Engineer: The surface our minibinder covers is a stretch of sheet and neighbouring loops on a bacterial MoaD/ThiS family protein.

Target: MKVKVKFFATFRELFGGEAKEVELGSGSNIQDLLNLLCDSRQRRQEIFDRSGKLRPYIKILKNGRDIKFLEGVRIELEGEPIQFLGGIHAKLADGDMVAIFPPVGGG

Starting binder: QPPELSVEELEAALKEAERLMVALARGEDPAGDWSPEERRRMIEALREWWDELRRELRRRRAQ

Modelled complex:
């Protein structure tokens, strides 16, 4: 499947342009896309922390919608929801458009 | 800590966000194939990001 990715601000320079068309295997998700895009240490360090998690305050949209609000996996403790892991696990489909924005400043 | 954009990078990003919001509102998106609904969501997301950039610039200029 093919996904179009748009990069903003300093990410344009980091990823070599304003947009890329990326080919992915069927059933791929946002994490798979990011792993493919981050094919250098510099790219990985800007996107992921040392434990391999998405760095805080990076904003990612799928088809104009922030992936934090997409369907995903809820983590519960004692029946109480304590975390929502939908974001980076959101599935991609052919023709999807992904926009990636760098953090603006510290939290 | 995440890396910070410089003042120059913040100013450039503001102009980029403003320019893109106007283009999308006019139905112009040279790289996009978004539906009208997707364009509207993108404009909203750009406005939120623009607000973050503007707040950060004000914060730095107050120092």
């Amino acid at each position: 499947m093919k996904v179009k990715v748009k990069f903003f601000a300093t990410f344009r320079e980091l990823f070599g342009g304003e947009a890329k068309e990326v080919e992915l295997g069927s059933g791929s998700n946002i994490q798979d896309l990011l792993n493919l895009l981050c094919d250098s240490r510099q790219r990985r360090q800007e996107i992921f922390d040392r434990s391999g998690k998405l760095r805080p305050y990076i904003k990612i949209l799928k088809n104009g919608r922030d992936i934090k609000f997409l369907e995903g996996v809820r983590i519960e403790l004692e029946g109480e929801p304590i975390q929502f892991l939908g974001g980076i696990h959101a599935k991609l489909a052919d023709g999807d458009m992904v926009a990636i924005f760098p953090p603006v400043g510290g939290g | 800590q995440p890396p910070e954009l410089s003042v120059e990078e913040l100013e450039a990003a503001l102009k980029e966000a403003e320019r893109l919001m106007v283009a999308l509102a006019r139905g112009e998106d040279p790289a996009g194939d978004w539906s009208p609904e997707e364009r509207r969501r993108m404009i909203e997301a750009l406005r939120e990001w623009w607000d973050e950039l503007r707040r950060e610039l004000r914060r730095r200029r107050a120092q």

Analyst: Two binder helices lie across target F8, L61, F101 and V104, a hydrophobic patch bordered by lysines and arginines. The structures and binding effects I describe are plausible, but computed rather than measured.

Engineer: True or false: binder substitution W49->V weakens predicted binding.

Analyst: True, it becomes weaker. In helix 2, W49 rests against target F8, A9 and F101. Valine probably cannot cover that patch, and the variant has no reliable placement.

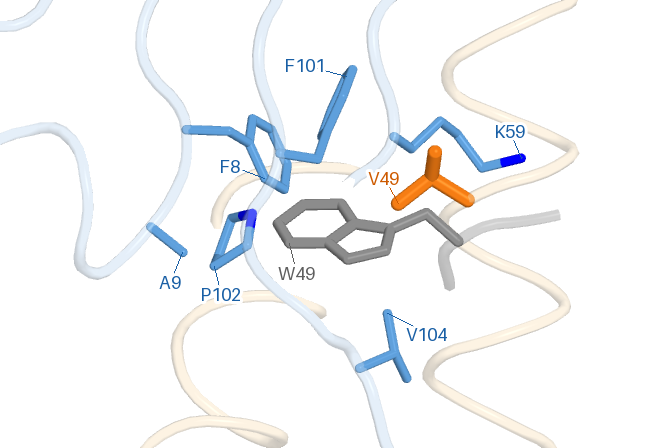
W49->V near target F8, A9 and F101, with the old side chain gray, the new orange and target residues blue. Here and below, any dashes link polar atoms that lie close in one sampled model; the text goes by what most predictions agree on, which may be fewer bonds.

Engineer: Would L5->F, R41->I and M42->F tighten or loosen the modelled grip?

Analyst: Loosen it. Originally L5 meets target T10, R41 meets target G64, and M42 meets target F8, A99 and F101. The stiffer replacements may fit poorly, but their placement is uncertain.

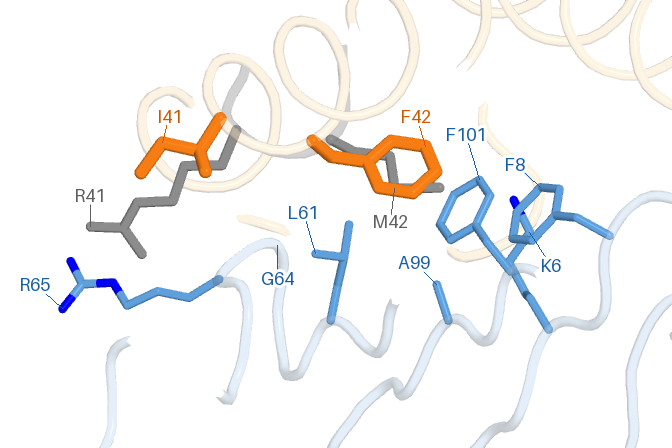
M42->F and R41->I near target F8, G64 and F101.

Engineer: Verdict on E16->K, R41->A and R60->L?

Analyst: Predicted detrimental, with no dependable docking. In helix 1, E16 pairs with target R12 and hydrogen-bonds to the target's A9 backbone. Lysine could repel that arginine, though the other substitutions may contribute.

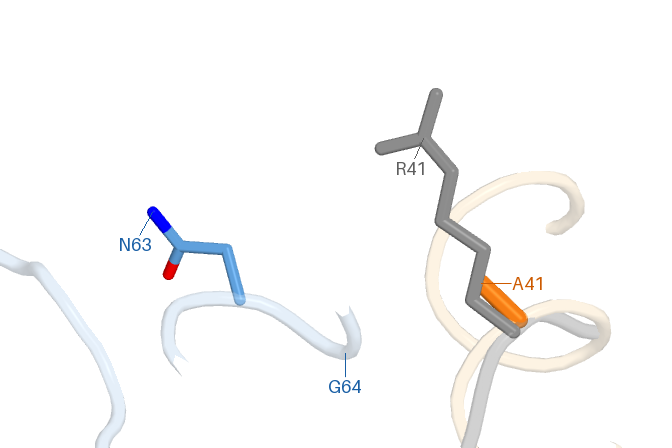
R41->A, overlaid on the earlier pose, near target N63 and G64.

Engineer: True or false: P2->G, A31->G and E38->I weaken predicted binding.

Analyst: False, it becomes far stronger, making this the running best. I38 keeps glutamate's contact with target N63, perhaps at less cost in shedding water. Binder R41 gains a hydrogen bond to that asparagine's backbone, M42 trades target F8 and F101 for M97, and binder D29 loses its salt bridge. No single substitution can take the credit.

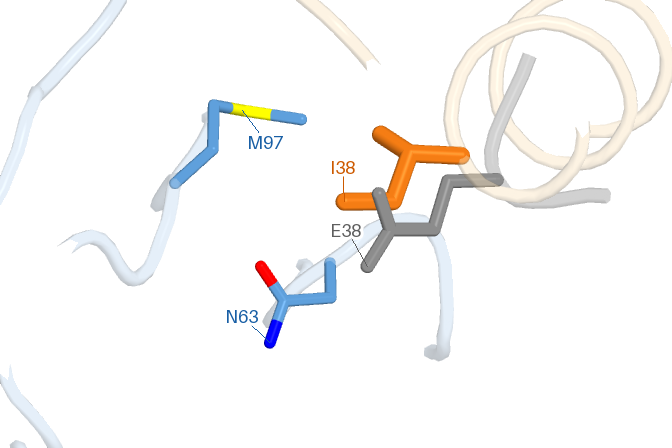
E38->I near target N63 and M97.

Engineer: Would E9->Q and I38->F tighten or loosen the expected grip?

Analyst: Loosen it greatly, leaving no clear pose. E9 lies against target T10, and I38 against target N63, where a ring may be too bulky.

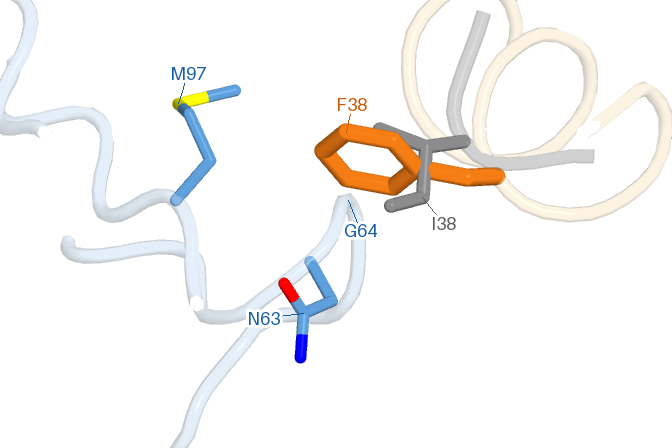
I38->F near target N63, G64 and M97.

Engineer: Verdict on E4->P and L5->M?

Analyst: Predicted beneficial, and both carry forward. In the binder's opening loop, M5 keeps leucine's contacts with target T10 and P102 and also reaches V104. Proline may steady that loop, where G2 gains a backbone hydrogen bond to target R55.

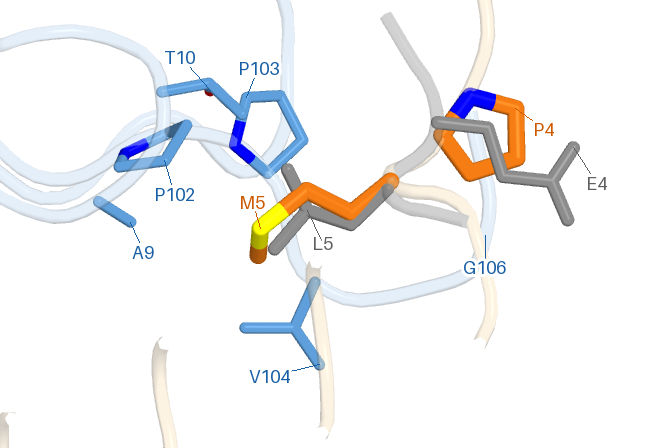
L5->M and E4->P near target T10, P102 and V104.

Engineer: True or false: E16->I and E56->Y weaken computed binding.

Analyst: True, it becomes far weaker, with no settled pose. Isoleucine cannot make E16's polar bonds to target A9 and R12, a plausible cause. Tyrosine might also disturb E56's fit against target V104 and G105.

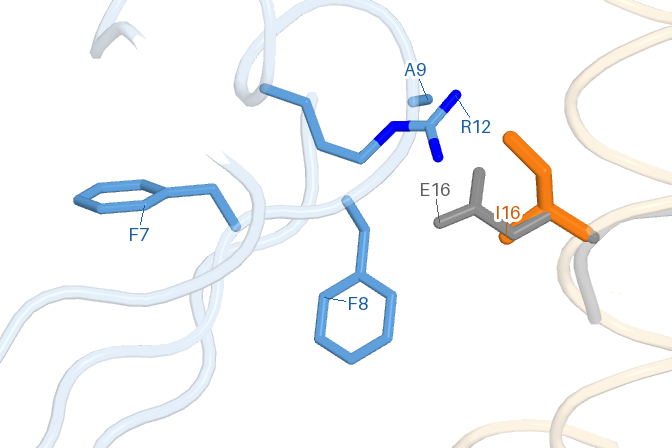
E16->I near target F8, A9 and R12.

Engineer: Would Q1->M and A45->M tighten or loosen the predicted grip?

Analyst: Loosen it. Binder position 1 only brushes target R55 either way, while M45 presses on target L61, which alanine hardly reaches. These contacts don't explain the decline.

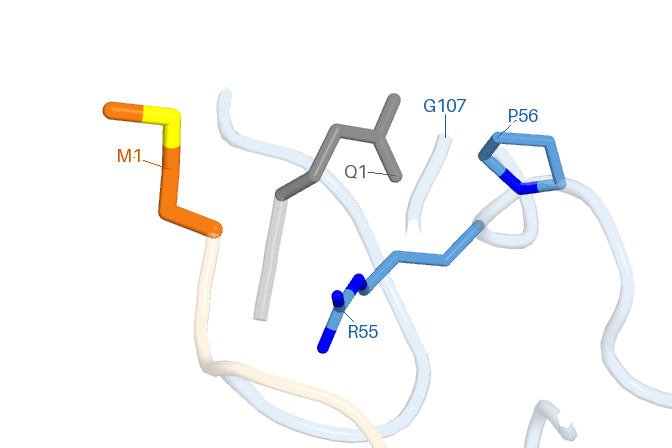
Q1->M near target R55, P56 and G107.

Engineer: Verdict on Q1->S and G31->S?

Analyst: Beneficial in the prediction, so both join the running best. S1 has no lasting contact, but loop residue S31 touches and hydrogen-bonds to target K6, where glycine only grazes target K4. That makes S31 the likelier contributor.

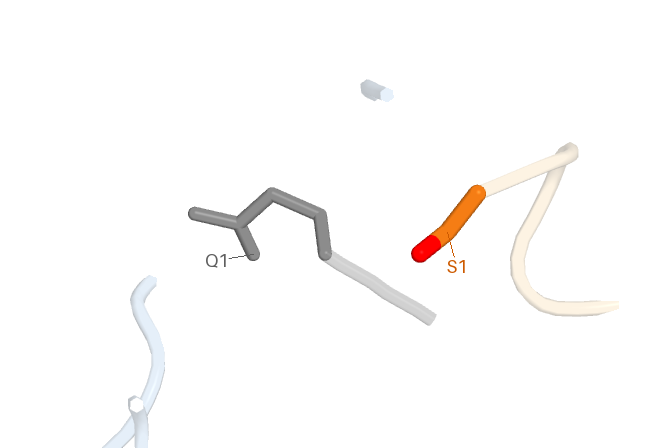
Q1->S, with the old binder overlaid on the new pose and no target residue near enough to draw.

Engineer: True or false: M5->V and A13->V weaken modelled binding.

Analyst: True, by a large margin, and docking becomes uncertain. Valine may be too short to span target T10, P102 and V104 as M5 does, while V13 could crowd target A9.

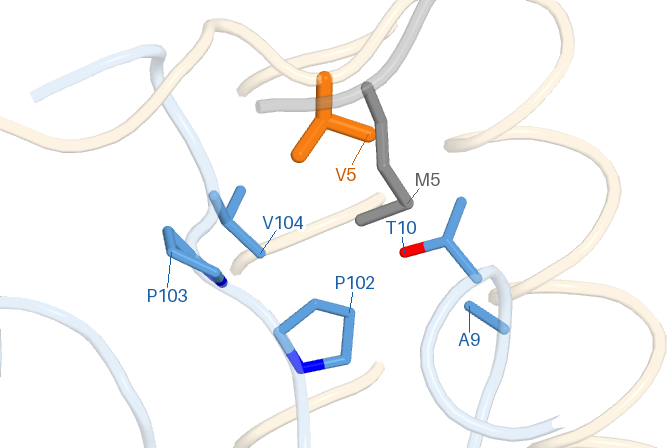
M5->V near target T10, P102 and V104.

Engineer: Would A13->D, E52->L and R60->L tighten or loosen the computed grip?

Analyst: Loosen it sharply, with no trustworthy pose. Leucine cannot keep E52's salt bridge to target K59, and D13 may bury a charge beside target A9. R60 only skims target V104.

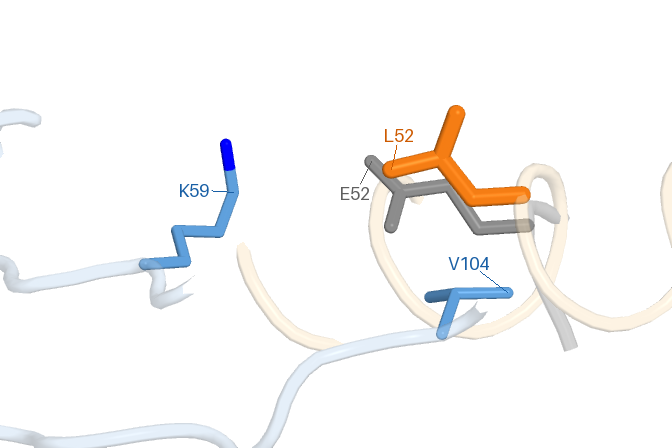
E52->L near target K59 and V104.

Engineer: Verdict on L20->D?

Analyst: Predicted beneficial, and it carries forward. This helix 1 position exchanges contact with target F8 for a salt bridge to target R12, suggesting that an acid suits this rim. Binder D29 also regains target K6, and binder S31 adds a backbone hydrogen bond to target K4.

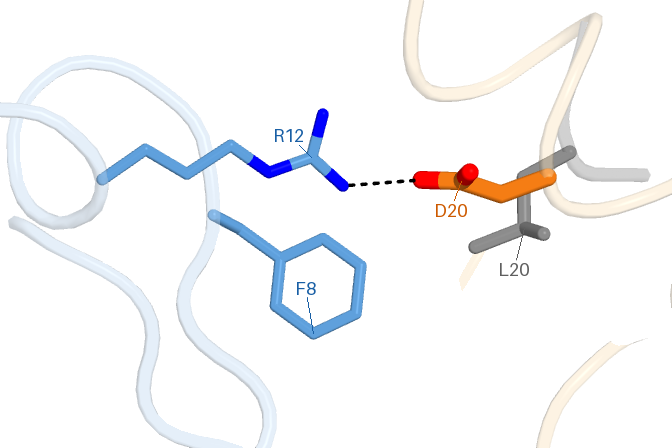
L20->D near target F8 and R12.

Engineer: True or false: E56->R weakens predicted binding.

Analyst: True, it becomes far weaker. Arginine keeps target V104 and hydrogen-bonds to the target's G106 backbone, but binder M5 and E9 lose target T10, and M42 loses target L61. The new bond may come with poorer seating overall.

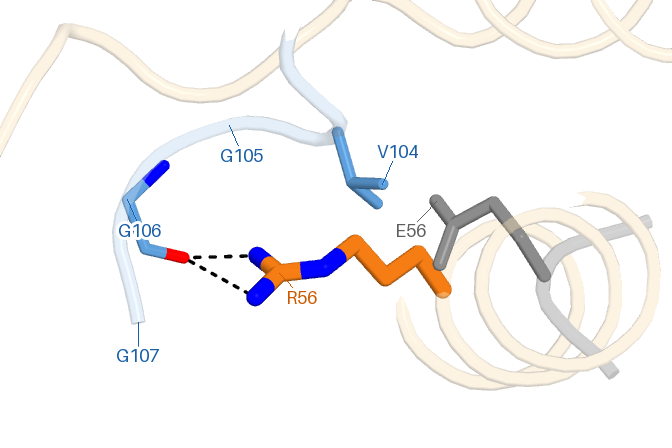
E56->R near target V104, G105 and G106.

Engineer: Would E37->P and A45->S tighten or loosen the modelled grip?

Analyst: Loosen it. S45 gains target L61 and a hydrogen bond to the target's G64 backbone, yet binder S31 loses both hydrogen bonds and I38 loses target M97. P37 makes no stable contact and might distort helix 2.

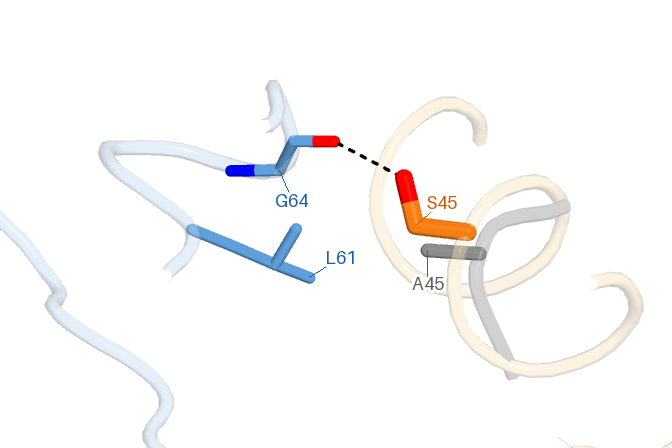
A45->S near target L61 and G64.

Engineer: Verdict on D29->W and M42->Y?

Analyst: Predicted detrimental. Y42 adds hydrogen bonds to the target backbone at N63, G64 and M97, and W29 lies against target K6, F8 and M97. However, D29's salt bridge and S31's bonds to the target lysines disappear, which may outweigh those gains.

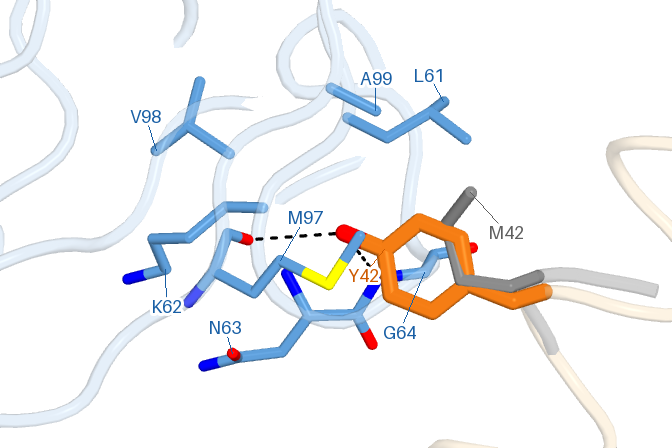
M42->Y near target N63, G64 and M97.

Engineer: True or false: W49->Y weakens expected binding.

Analyst: False; predicted binding barely shifts, and W49 stays. Tyrosine keeps target F101 and V104 while giving up A9 and P102. Given the valine result, an aromatic ring seems to be what matters.

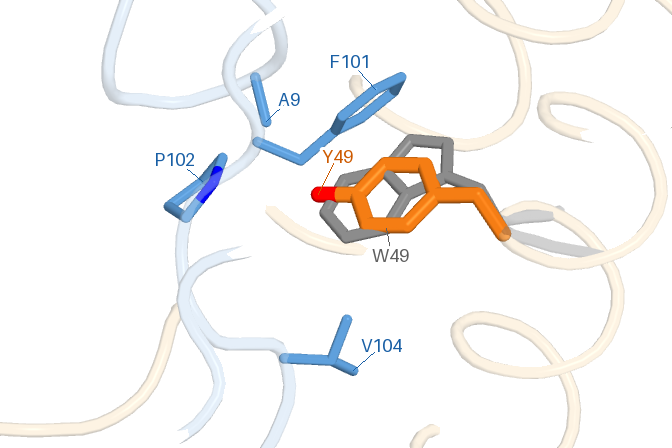
W49->Y near target A9, F101, P102 and V104.

Engineer: Would V7->I, E8->A and W49->Y tighten or loosen the predicted grip?

Analyst: Neither, likely, so the running best stands. Binder positions 7 and 8 have no persistent target contact before or after, and tyrosine again holds target F101 and V104.

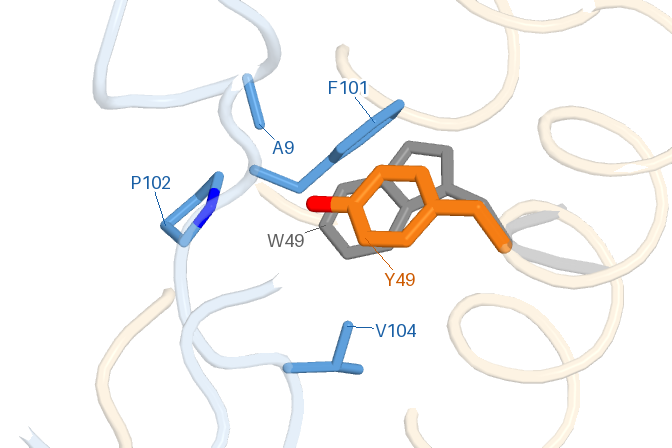
W49->Y near target F101 and V104.

Engineer: Verdict on S31->D?

Analyst: Detrimental, as modelled. Aspartate forms salt bridges with target K4 and K6 in place of serine's hydrogen bonds, and binder I38 loses target M97. Geometry may matter more than charge here.

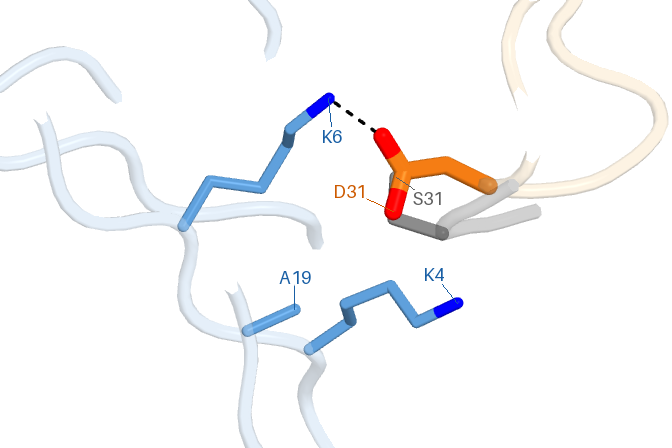
S31->D near target K4, K6 and A19.

Engineer: True or false: L14->M, A17->V and W49->Y weaken computed binding.

Analyst: False; it hardly moves, and none is kept. M14 stays off the interface, V17 just grazes target F8, and Y49 adds a hydrogen bond to the target's P102 backbone without evident benefit.

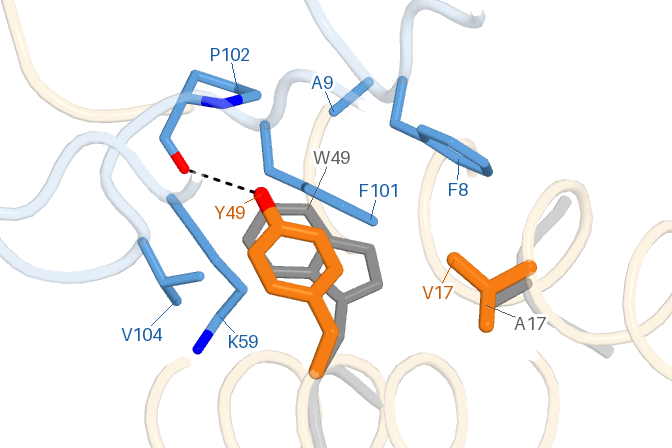
W49->Y and A17->V near target F8, F101 and P102.

Engineer: Which design is best overall?

Analyst: The one carrying Q1->S, P2->G, E4->P, L5->M, L20->D, A31->S and E38->I. It is predicted to bind far better than the start, with a confidently modelled interface.

Final binder: SGPPMSVEELEAALKEAERDMVALARGEDPSGDWSPEIRRRMIEALREWWDELRRELRRRRAQ

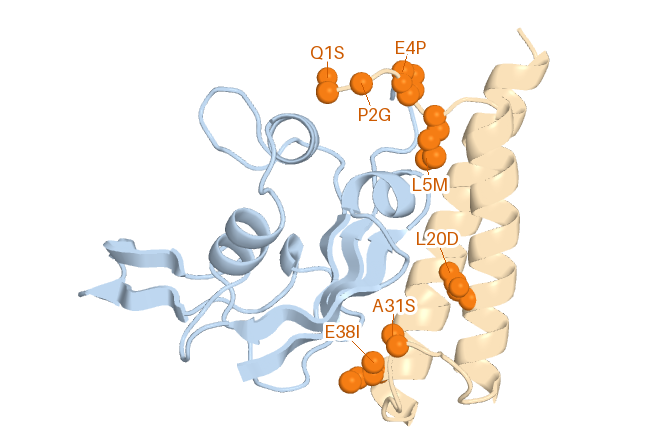
The final complex, with the target pale blue, the binder pale orange and side chains that differ from the start as orange spheres.

Engineer: What does this target want from a binder?

Analyst: The predictions favor a hydrophobic centre. That means an aromatic at binder position 49 against target F101 and V104, L46 over target F8 and F101, flexible M42 against target L61 and M97, I38 beside target N63, and M5 spanning target T10 and V104.

Around it they favor polar partners: binder E16 and D20 for target R12, and binder D29 and a small, hydrogen-bonding S31 for the target's K4 and K6 edge. Glutamate is preferred to arginine at binder position 56.

They disfavor valine at binder position 49 and aspartate at 31. Less certainly, since those substitutions come in groups, they also disfavor removing the acid at 16 or 52, enlarging A13, and placing rings at 38 or 42. Extra local contacts tend not to pay when the binder gives up its hold on target T10 or its hydrogen bonds to those lysines.